The starting design is an antibody Fv modelled against the flagellar protein FlbD from Micrococcales.

Target: MIVVTRLDGRHFAVNPDLIERIFESPDTTLVMADGARFIVTEAMVEVIEKIAHFRARVISIAYNDDDEGATTRTSPRLSIIHPTGPAGGATTGGH

Starting design: VH: QITLKESGPTLVKPTQTLTLTCTVSGFSLSYSSVHWIRQPPGKALEWLGVIGIPGKKHYNAAFMSRLTITKDNSKNQVVLTMNNMDPVDTATYYCARLNNQLKALDYWGQGTLVTVSS VL: DIQMTQSPSSLSASVGDRVTITCKASQDDIYFLAWYQQKPGKAPKLLIYDASKRYTGVPDRFSGSGYGTDFTFTISSLQPEDIATYFCQQSNEEPYTFGQGTKLEIK

Here is the predicted structure of the unmutated complex.
């Protein structure tokens, strides 16, 4: 979800995966996949930046959740950890 | 009742500056943009420009060097200024409201004929 | 700039006839397409928006269709009061551009 601003100044959240098109002529118009239209005060480039930031944040949370769920490896996957002492070499001490 | 009305001089000499005022009623310039369009006698409509709701100015590149559009939301006025007028600029000048949901010009002023001649 | 090309430039028809006017855009994906009626000495009036949707108070005989680059405006049964010039117009991007107009006359 990204937060955008209506012409009256009220905020609302929109699912960026459902934005089909963005027009700026002159006001930024979000055309949704179902045909709904939202007029927002943000410039088109600002909306695009919000979408990019949202997707970057989703990726960042996924890595943090994977790290928390995997319980403390330096490499989240294919990393080698031996819980009961050394059983053989990892290349960089973590495998 | 939504209305728009253009006012200003009807005769301008070459090289002079044209100033037209669009006075609106029945809607707020805080929620709708007003566009300037002209129609030379017997010719197609030409879009001149708009001042957007947050105040960003959008001009047709063909006129942008001599065009200024301003607005005063409290006076319900949108003002067109066009420098260095030429006889080819003789036209009927309209202001029109963009219906932002329809993305169409749903209300137009009656227009004012501006003649540019010596 | 998106060019809008109308056909025909002028048209003569009888009362009760079906009239068709076409408008072609120089770019694909025209989403906001409107049709206007202009009578002599008067400002344009909005008839159709979104290519096919009738504006409030517009009689049923007026309709529009099309998508992308090719758009059609139709008067299903011409009436005497329909003598006017008709324009298409795009609002996809600035500058807004208009077709050159189709002058409709009654035979």
């Amino acid at each position: 979800m990204i937060v955008v601003t209506r012409l009256d100044g009220r905020h609302f959240a929109v699912n960026p995966d459902l934005i089909e098109r963005i027009f700026e002529s002159p006001d930024t118009t979000l055309v949704m996949a179902d045909g709904a239209r939202f007029i927002v005060t943000e410039a088109m480039v600002e909306v695009i930046e919000k979408i990019a930031h949202f997707r970057a944040r989703v990726i960042s949370i996924a890595y943090n959740d994977d790290d928390e769920g995997a319980t403390t490896r330096t490499s989240p996957r294919l990393s080698i950890i031996h819980p009961t002492g050394p059983a053989g070499g990892a290349t960089t001490g973590g495998h | 009742q939504i209305t728009l009305k253009e006012s200003g001089p009807t005769l301008v000499k070459p090289t002079q500056t044209l100033t037209l005022t669009c006075t609106v009623s029945g809607f707020s310039l805080s929620y709708s943009s007003v566009h300037w369009i002209r129609q030379p006698p017997g010719k197609a409509l030409e879009w001149l420009g708009v001042i957007g709701i947050p105040g960003k100015k959008h001009y047709n590149a063909a006129f942008m060097s001599r065009l200024t559009i301003t607005k005063d939301n409290s006076k319900n006025q949108v003002v067109l200024t066009m420098n260095n007028m030429d006889p080819v600029d003789t036209a009927t000048y309209y202001c029109a409201r963009l219906n932002n949901q329809l993305k169409a010009l749903d209300y137009w002023g009656q227009g004012t004929l501006v003649t540019v001649s010596s | 700039d998106i060019q809008m090309t109308q056909s025909p430039s002028s048209l003569s028809a009888s009362v009760g006839d079906r009239v068709t006017i076409t408008c072609k855009a120089s770019q694909d994906d025209i989403y906001f397409l409107a049709w206007y009626q202009q009578k002599p000495g008067k400002a344009p009036k909005l008839l159709i928006y979104d290519a096919s949707k009738r504006y409030t108070g517009v009689p049923d005989r007026f309709s529009g269709s099309g998508y992308g680059t090719d758009f059609t405006f139709t008067i299903s049964s011409l009436q005497p009061e329909d003598i006017a010039t008709y324009f298409c117009q795009q609002s996809n991007e600035e500058p807004y551009t208009f077709g050159q107009g189709t002058k409709l006359e009654i035979k």

The binder sits over a target loop and the neighbouring strands. Its heavy chain (H:) covers the target's Leu7, Pro26 and Asp27, while its light chain (L:) meets Ser25 and lays aromatic rings across Arg21, Phe23, Val31 and Arg37. Unprefixed residues belong to the target, and numbering is sequential along each chain.

All structures and effects on binding here are computed estimates rather than measurements. Each design is built from and compared with the reference, the best design so far.

Q: Changing L:tyrosine 31 to aspartate and L:phenylalanine 32 to isoleucine makes a better binder. Agree or disagree?

A: Disagree; it is predicted to bind worse. In the reference, L:Tyr31 lies against Arg21, Phe23 and Val31, and L:Phe32 against Phe23 and Arg37. The variant cannot be placed reliably, perhaps because smaller side chains cover this partly hydrophobic surface poorly.

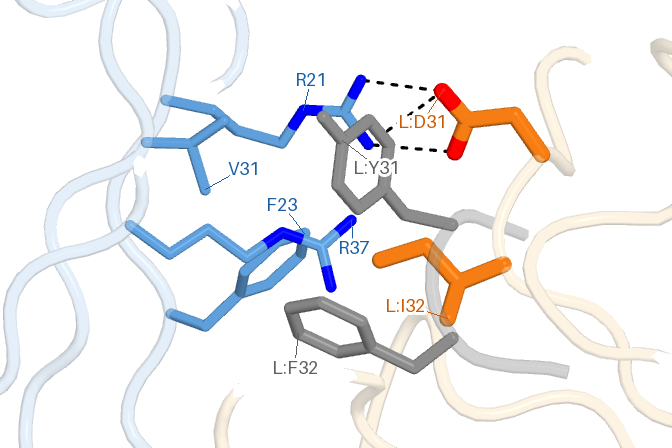
L:tyrosine 31 to aspartate and L:phenylalanine 32 to isoleucine near Phe23 and Arg37, with old side chains gray, new ones orange and target residues blue. Throughout, dashed lines are the polar contacts of just the one model drawn; the text follows the consensus of the predictions, so the two can differ.

Q: Are L:phenylalanine 32 to leucine and L:tyrosine 96 to isoleucine a gain-of-affinity pair?

A: No, predicted affinity falls sharply. The pair removes the ring touching Phe23 and Arg37, along with the hydroxyl bonded to the Ser25 backbone. No dependable pose emerges, suggesting that hydrophobicity alone is not enough.

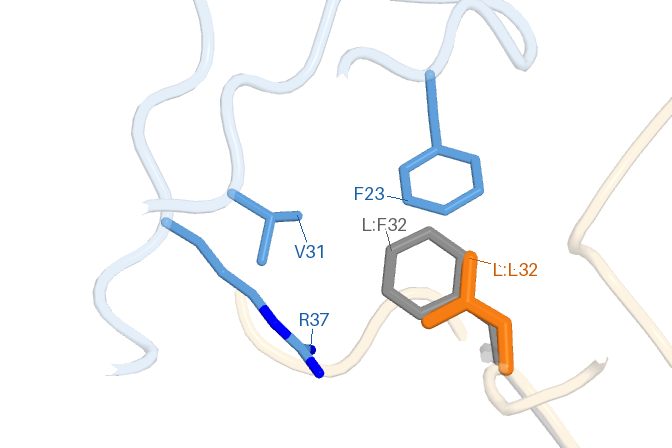
L:phenylalanine 32 to leucine, overlaid on the reference pose near Phe23, Val31 and Arg37.

Q: After H:tyrosine 31 to aspartate, H:glycine 52 to methionine and H:leucine 98 to phenylalanine, does the antibody bind more or less avidly?

A: Less avidly, the prediction suggests. H:Tyr31 originally rests on Leu7 and Asp8, and the other two graze Pro26. The new contacts are uncertain, but added bulk could crowd the loop, and aspartate could repel Asp8.

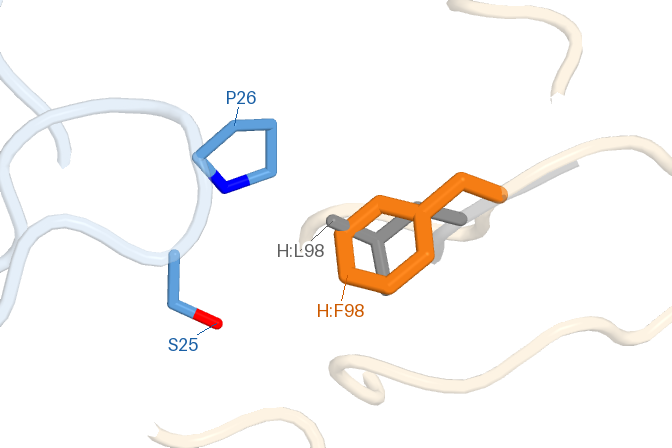
H:leucine 98 to phenylalanine beside Ser25 and Pro26.

Q: Is binding worse with L:phenylalanine 32 to tyrosine, L:serine 91 to aspartate and L:asparagine 92 to serine?

A: Yes, it is predicted to be far worse. These positions line Phe23 and Ser25, with the L:Ser91 backbone hydrogen-bonded to Ser25. Burying a new charge or hydroxyl may be costly, though there is no trustworthy pose to show it.

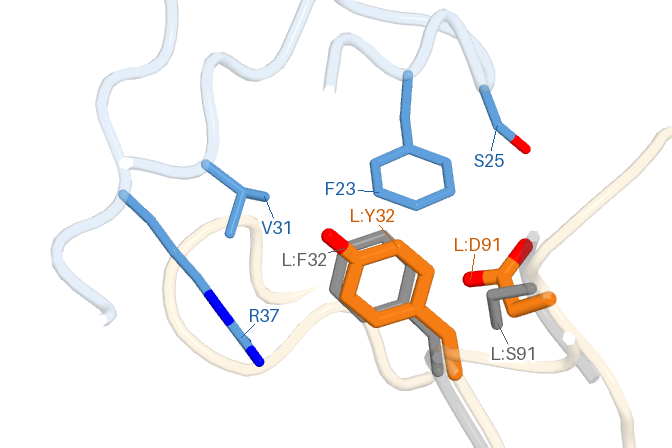
L:phenylalanine 32 to tyrosine and L:serine 91 to aspartate, overlaid on the reference pose near Phe23, Ser25 and Arg37.

Q: Changing H:isoleucine 53 to proline, L:tyrosine 31 to valine and L:asparagine 92 to tyrosine improves binding. Agree or disagree?

A: Disagree; modelled binding is much weaker, with no settled pose. Proline may distort the binder loop facing Leu7 and Asp27, valine lacks the reach of L:Tyr31, and the new tyrosine may crowd Phe23.

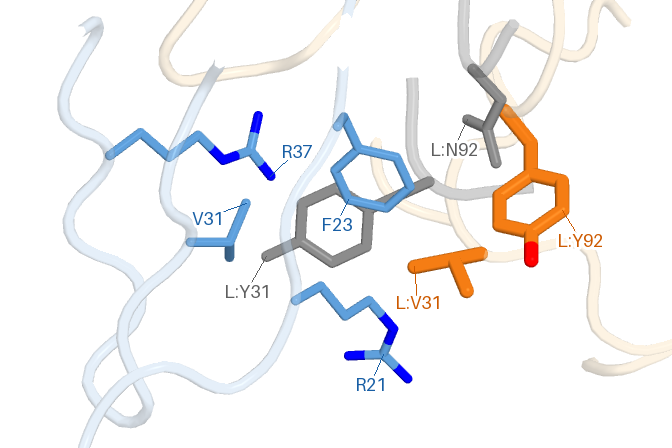
L:tyrosine 31 to valine and L:asparagine 92 to tyrosine near Arg21, Phe23 and Val31.

Q: Do H:isoleucine 53 to leucine and L:asparagine 92 to aspartate raise affinity?

A: Yes, predicted affinity improves, and this design becomes the reference. H:Leu53 keeps the contacts with Leu7 and Asp27 and adds a backbone hydrogen bond to Asp27. L:Asp92 settles against Phe23, which asparagine only brushed. Leucine's different branching may ease the backbone's approach, but either substitution could be responsible.

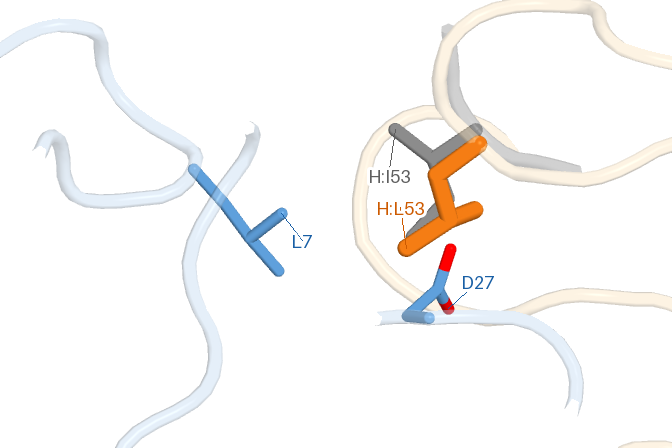
H:isoleucine 53 to leucine beside Leu7 and Asp27.

Q: After H:tyrosine 31 to alanine, H:leucine 53 to glutamine and L:tyrosine 31 to phenylalanine, is binding more or less avid?

A: Much less avid, by prediction. Both heavy-chain substitutions take hydrophobic surface away from Leu7, while the ring over Arg21, Phe23 and Val31 loses its hydroxyl. Without a reliable pose, the cause stays open.

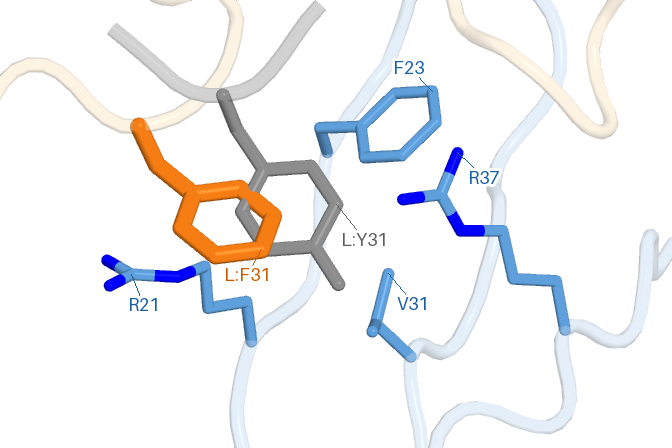
L:tyrosine 31 to phenylalanine near Arg21, Phe23 and Val31.

Q: Is the design with H:valine 50 to leucine, H:glutamine 101 to tryptophan and L:aspartate 92 to isoleucine a worse binder?

A: Yes, it is computed to be worse. H:Leu50 still meets Pro26, and H:Trp101 keeps the backbone bond to Arg37 while adding packing there. However, L:Ile92 leaves Phe23, and H:Leu53 loses both Leu7 and Asp27. Those losses seem to outweigh the gains, including new contacts with Ser25.

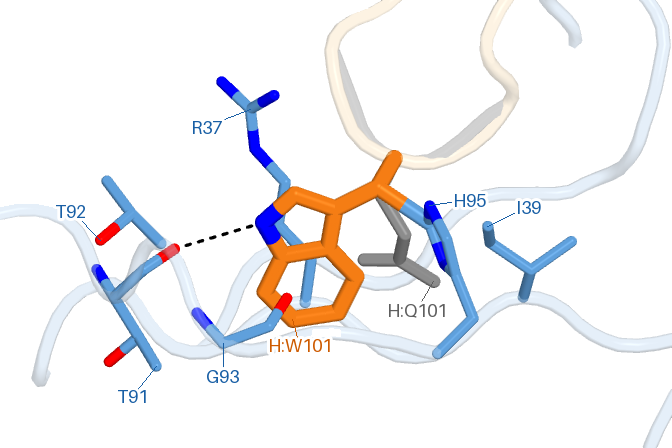
H:glutamine 101 to tryptophan near Arg37 and Ile39, with the reference binder overlaid on the new pose.

Q: Changing H:glycine 52 to leucine, H:asparagine 100 to glutamate and L:aspartate 92 to glutamine gives a better binder. Agree or disagree?

A: Disagree; it is predicted to bind far worse. H:Asn100 hydrogen-bonds to Asp27 and touches Ile39, so glutamate could bring two negative charges together. Leucine may also crowd Pro26, and glutamine disturb the Phe23 contact, but the new arrangement is unresolved.

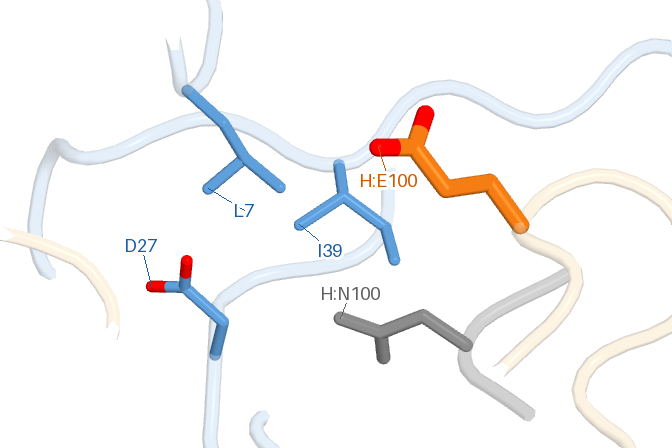
H:asparagine 100 to glutamate near Leu7, Asp27 and Ile39.

Q: Is affinity gained with H:histidine 35 to methionine, H:glutamine 101 to aspartate and L:glutamate 93 to serine?

A: No, predicted affinity drops. H:Met35 gives up histidine's contact with Pro26, H:Asp101 keeps the backbone bond to Arg37 without forming a salt bridge, and L:Ser93 stays peripheral. Other residues gain contacts at Ser25 and Pro26, but H:Tyr31 leaves Leu7 and H:Leu53 leaves Asp27, which may matter more.

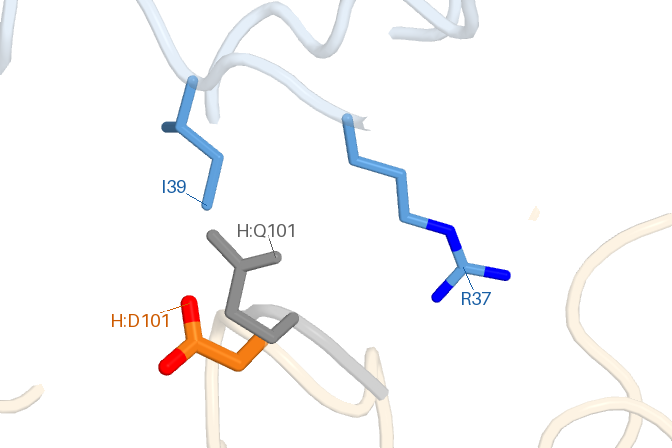
H:glutamine 101 to aspartate beside Arg37 and Ile39.

Q: After H:glycine 52 to serine, H:proline 54 to valine and L:tyrosine 96 to phenylalanine, does the antibody bind more or less avidly?

A: More avidly, as modelled, and all three pass into the reference. Glancing contacts become closer packing, with H:Ser52 on Pro26 and H:Val54 on Thr41. L:Phe96 stays against Ser25 without tyrosine's hydrogen bond, and H:Asn100 loses its bond to Asp27. The snugger fit apparently compensates for both.

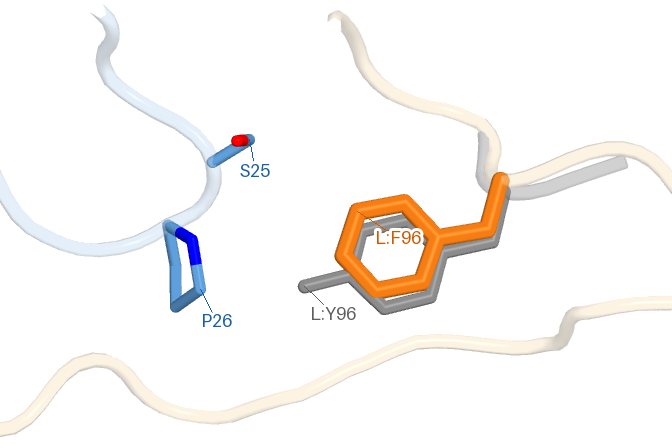
L:tyrosine 96 to phenylalanine beside Ser25 and Pro26.

Q: Is binding worse with L:tyrosine 31 to tryptophan and L:aspartate 50 to valine?

A: Yes, far worse in the prediction, which finds no convincing pose. Valine cannot replace the salt bridge from L:Asp50 to Arg37, and tryptophan may fit poorly where tyrosine spans Arg21, Phe23 and Val31.

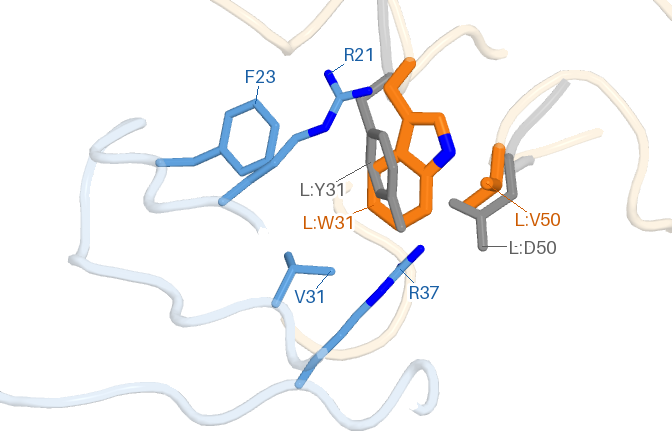
L:tyrosine 31 to tryptophan and L:aspartate 50 to valine, overlaid on the reference pose near Arg21, Phe23 and Arg37.

Q: Changing H:serine 33 to asparagine and L:aspartate 29 to arginine strengthens binding. Agree or disagree?

A: Disagree; predicted binding weakens. H:Asn33 meets Pro26 and hydrogen-bonds to Asp27, both of which serine only skimmed, but H:His35 loses Pro26. L:Arg29 retains the backbone bond to Arg21 while placing a positive charge beside it, a plausible source of repulsion.

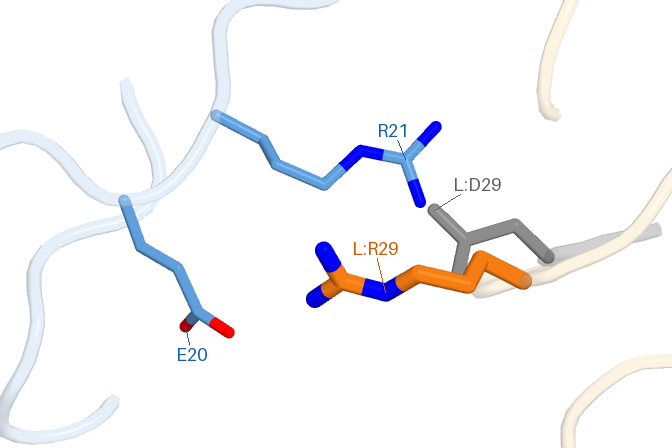
L:aspartate 29 to arginine near Glu20 and Arg21.

Q: Are H:asparagine 99 to aspartate and L:glutamate 94 to threonine a gain-of-affinity pair?

A: Yes, computed affinity improves, and both join the reference. L:Thr94 keeps glutamate's contact with Pro26 but releases Ser25. That serine loses its bond to L:Ser91 and instead hydrogen-bonds to H:Lys103 through both backbone and side chain, possibly a favorable exchange. Neither H:Asn99 nor H:Asp99 steadily touches the target, so contacts do not explain any role there.

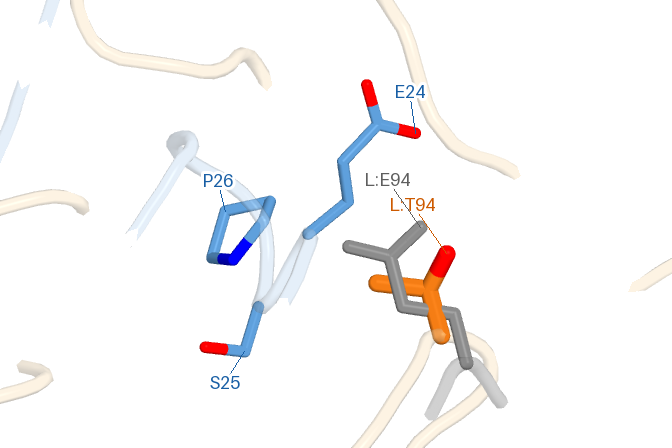
L:glutamate 94 to threonine near Glu24, Ser25 and Pro26.

Q: After H:serine 30 to methionine and H:tyrosine 31 to histidine, is binding more or less avid?

A: Apparently neither; predicted binding is about the same, so the reference stands. H:Ser30 grazes Leu7 and H:Tyr31 rests on it, whereas neither replacement holds a steady contact. This edge of the interface seems dispensable.

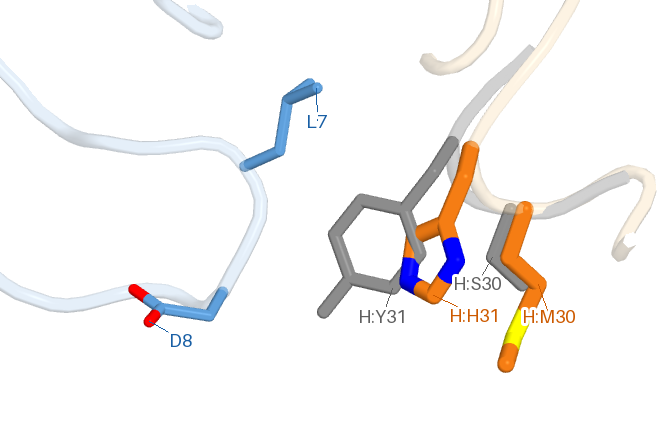
H:serine 30 to methionine and H:tyrosine 31 to histidine near Leu7 and Asp8.

The best design overall carries H:Ser52, H:Leu53, H:Val54, H:Asp99, L:Asp92, L:Thr94 and L:Phe96. It is predicted to bind far better than the start, with a confidently modelled interface.

Final design: VH: QITLKESGPTLVKPTQTLTLTCTVSGFSLSYSSVHWIRQPPGKALEWLGVISLVGKKHYNAAFMSRLTITKDNSKNQVVLTMNNMDPVDTATYYCARLDNQLKALDYWGQGTLVTVSS VL: DIQMTQSPSSLSASVGDRVTITCKASQDDIYFLAWYQQKPGKAPKLLIYDASKRYTGVPDRFSGSGYGTDFTFTISSLQPEDIATYFCQQSDETPFTFGQGTKLEIK

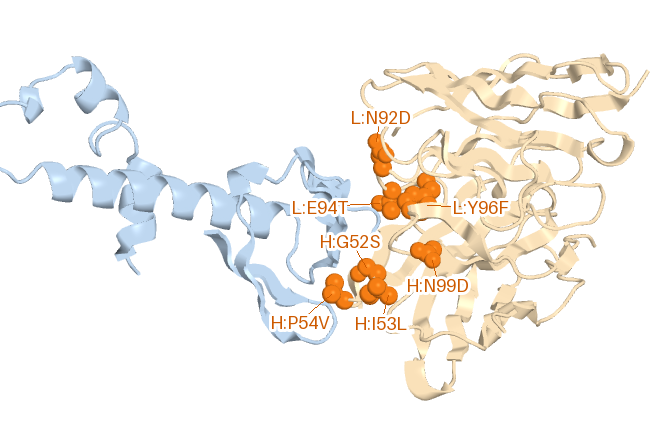
The final complex, with the target pale blue, the binder pale orange and side chains that differ from the start as orange spheres.

The predictions favor a close fit around the target's Ser25 to Asp27 loop, though substitutions made in groups leave individual roles inferred. Pro26 is enclosed by H:His35, H:His58 and the compact H:Val50, H:Ser52 and L:Thr94. Aliphatic H:Leu53 spans Leu7 and Asp27, H:Val54 reaches Thr41, and Ser25 takes a ring from L:Phe96 and hydrogen bonds from H:Lys103. On the strands, the favored partners are aromatic L:Tyr31 and L:Phe32 around Phe23, with L:Asp92 alongside, and acidic L:Asp50 and the H:Gln101 backbone at Arg37.

The predictions disfavor designs that replace L:Tyr31 or L:Phe32, even with other rings, remove the Arg37 salt bridge, or put a large side chain at H:52. They also argue against like charges beside Asp27 or Arg21, and against new contacts that come at the cost of H:Leu53's hold on Asp27.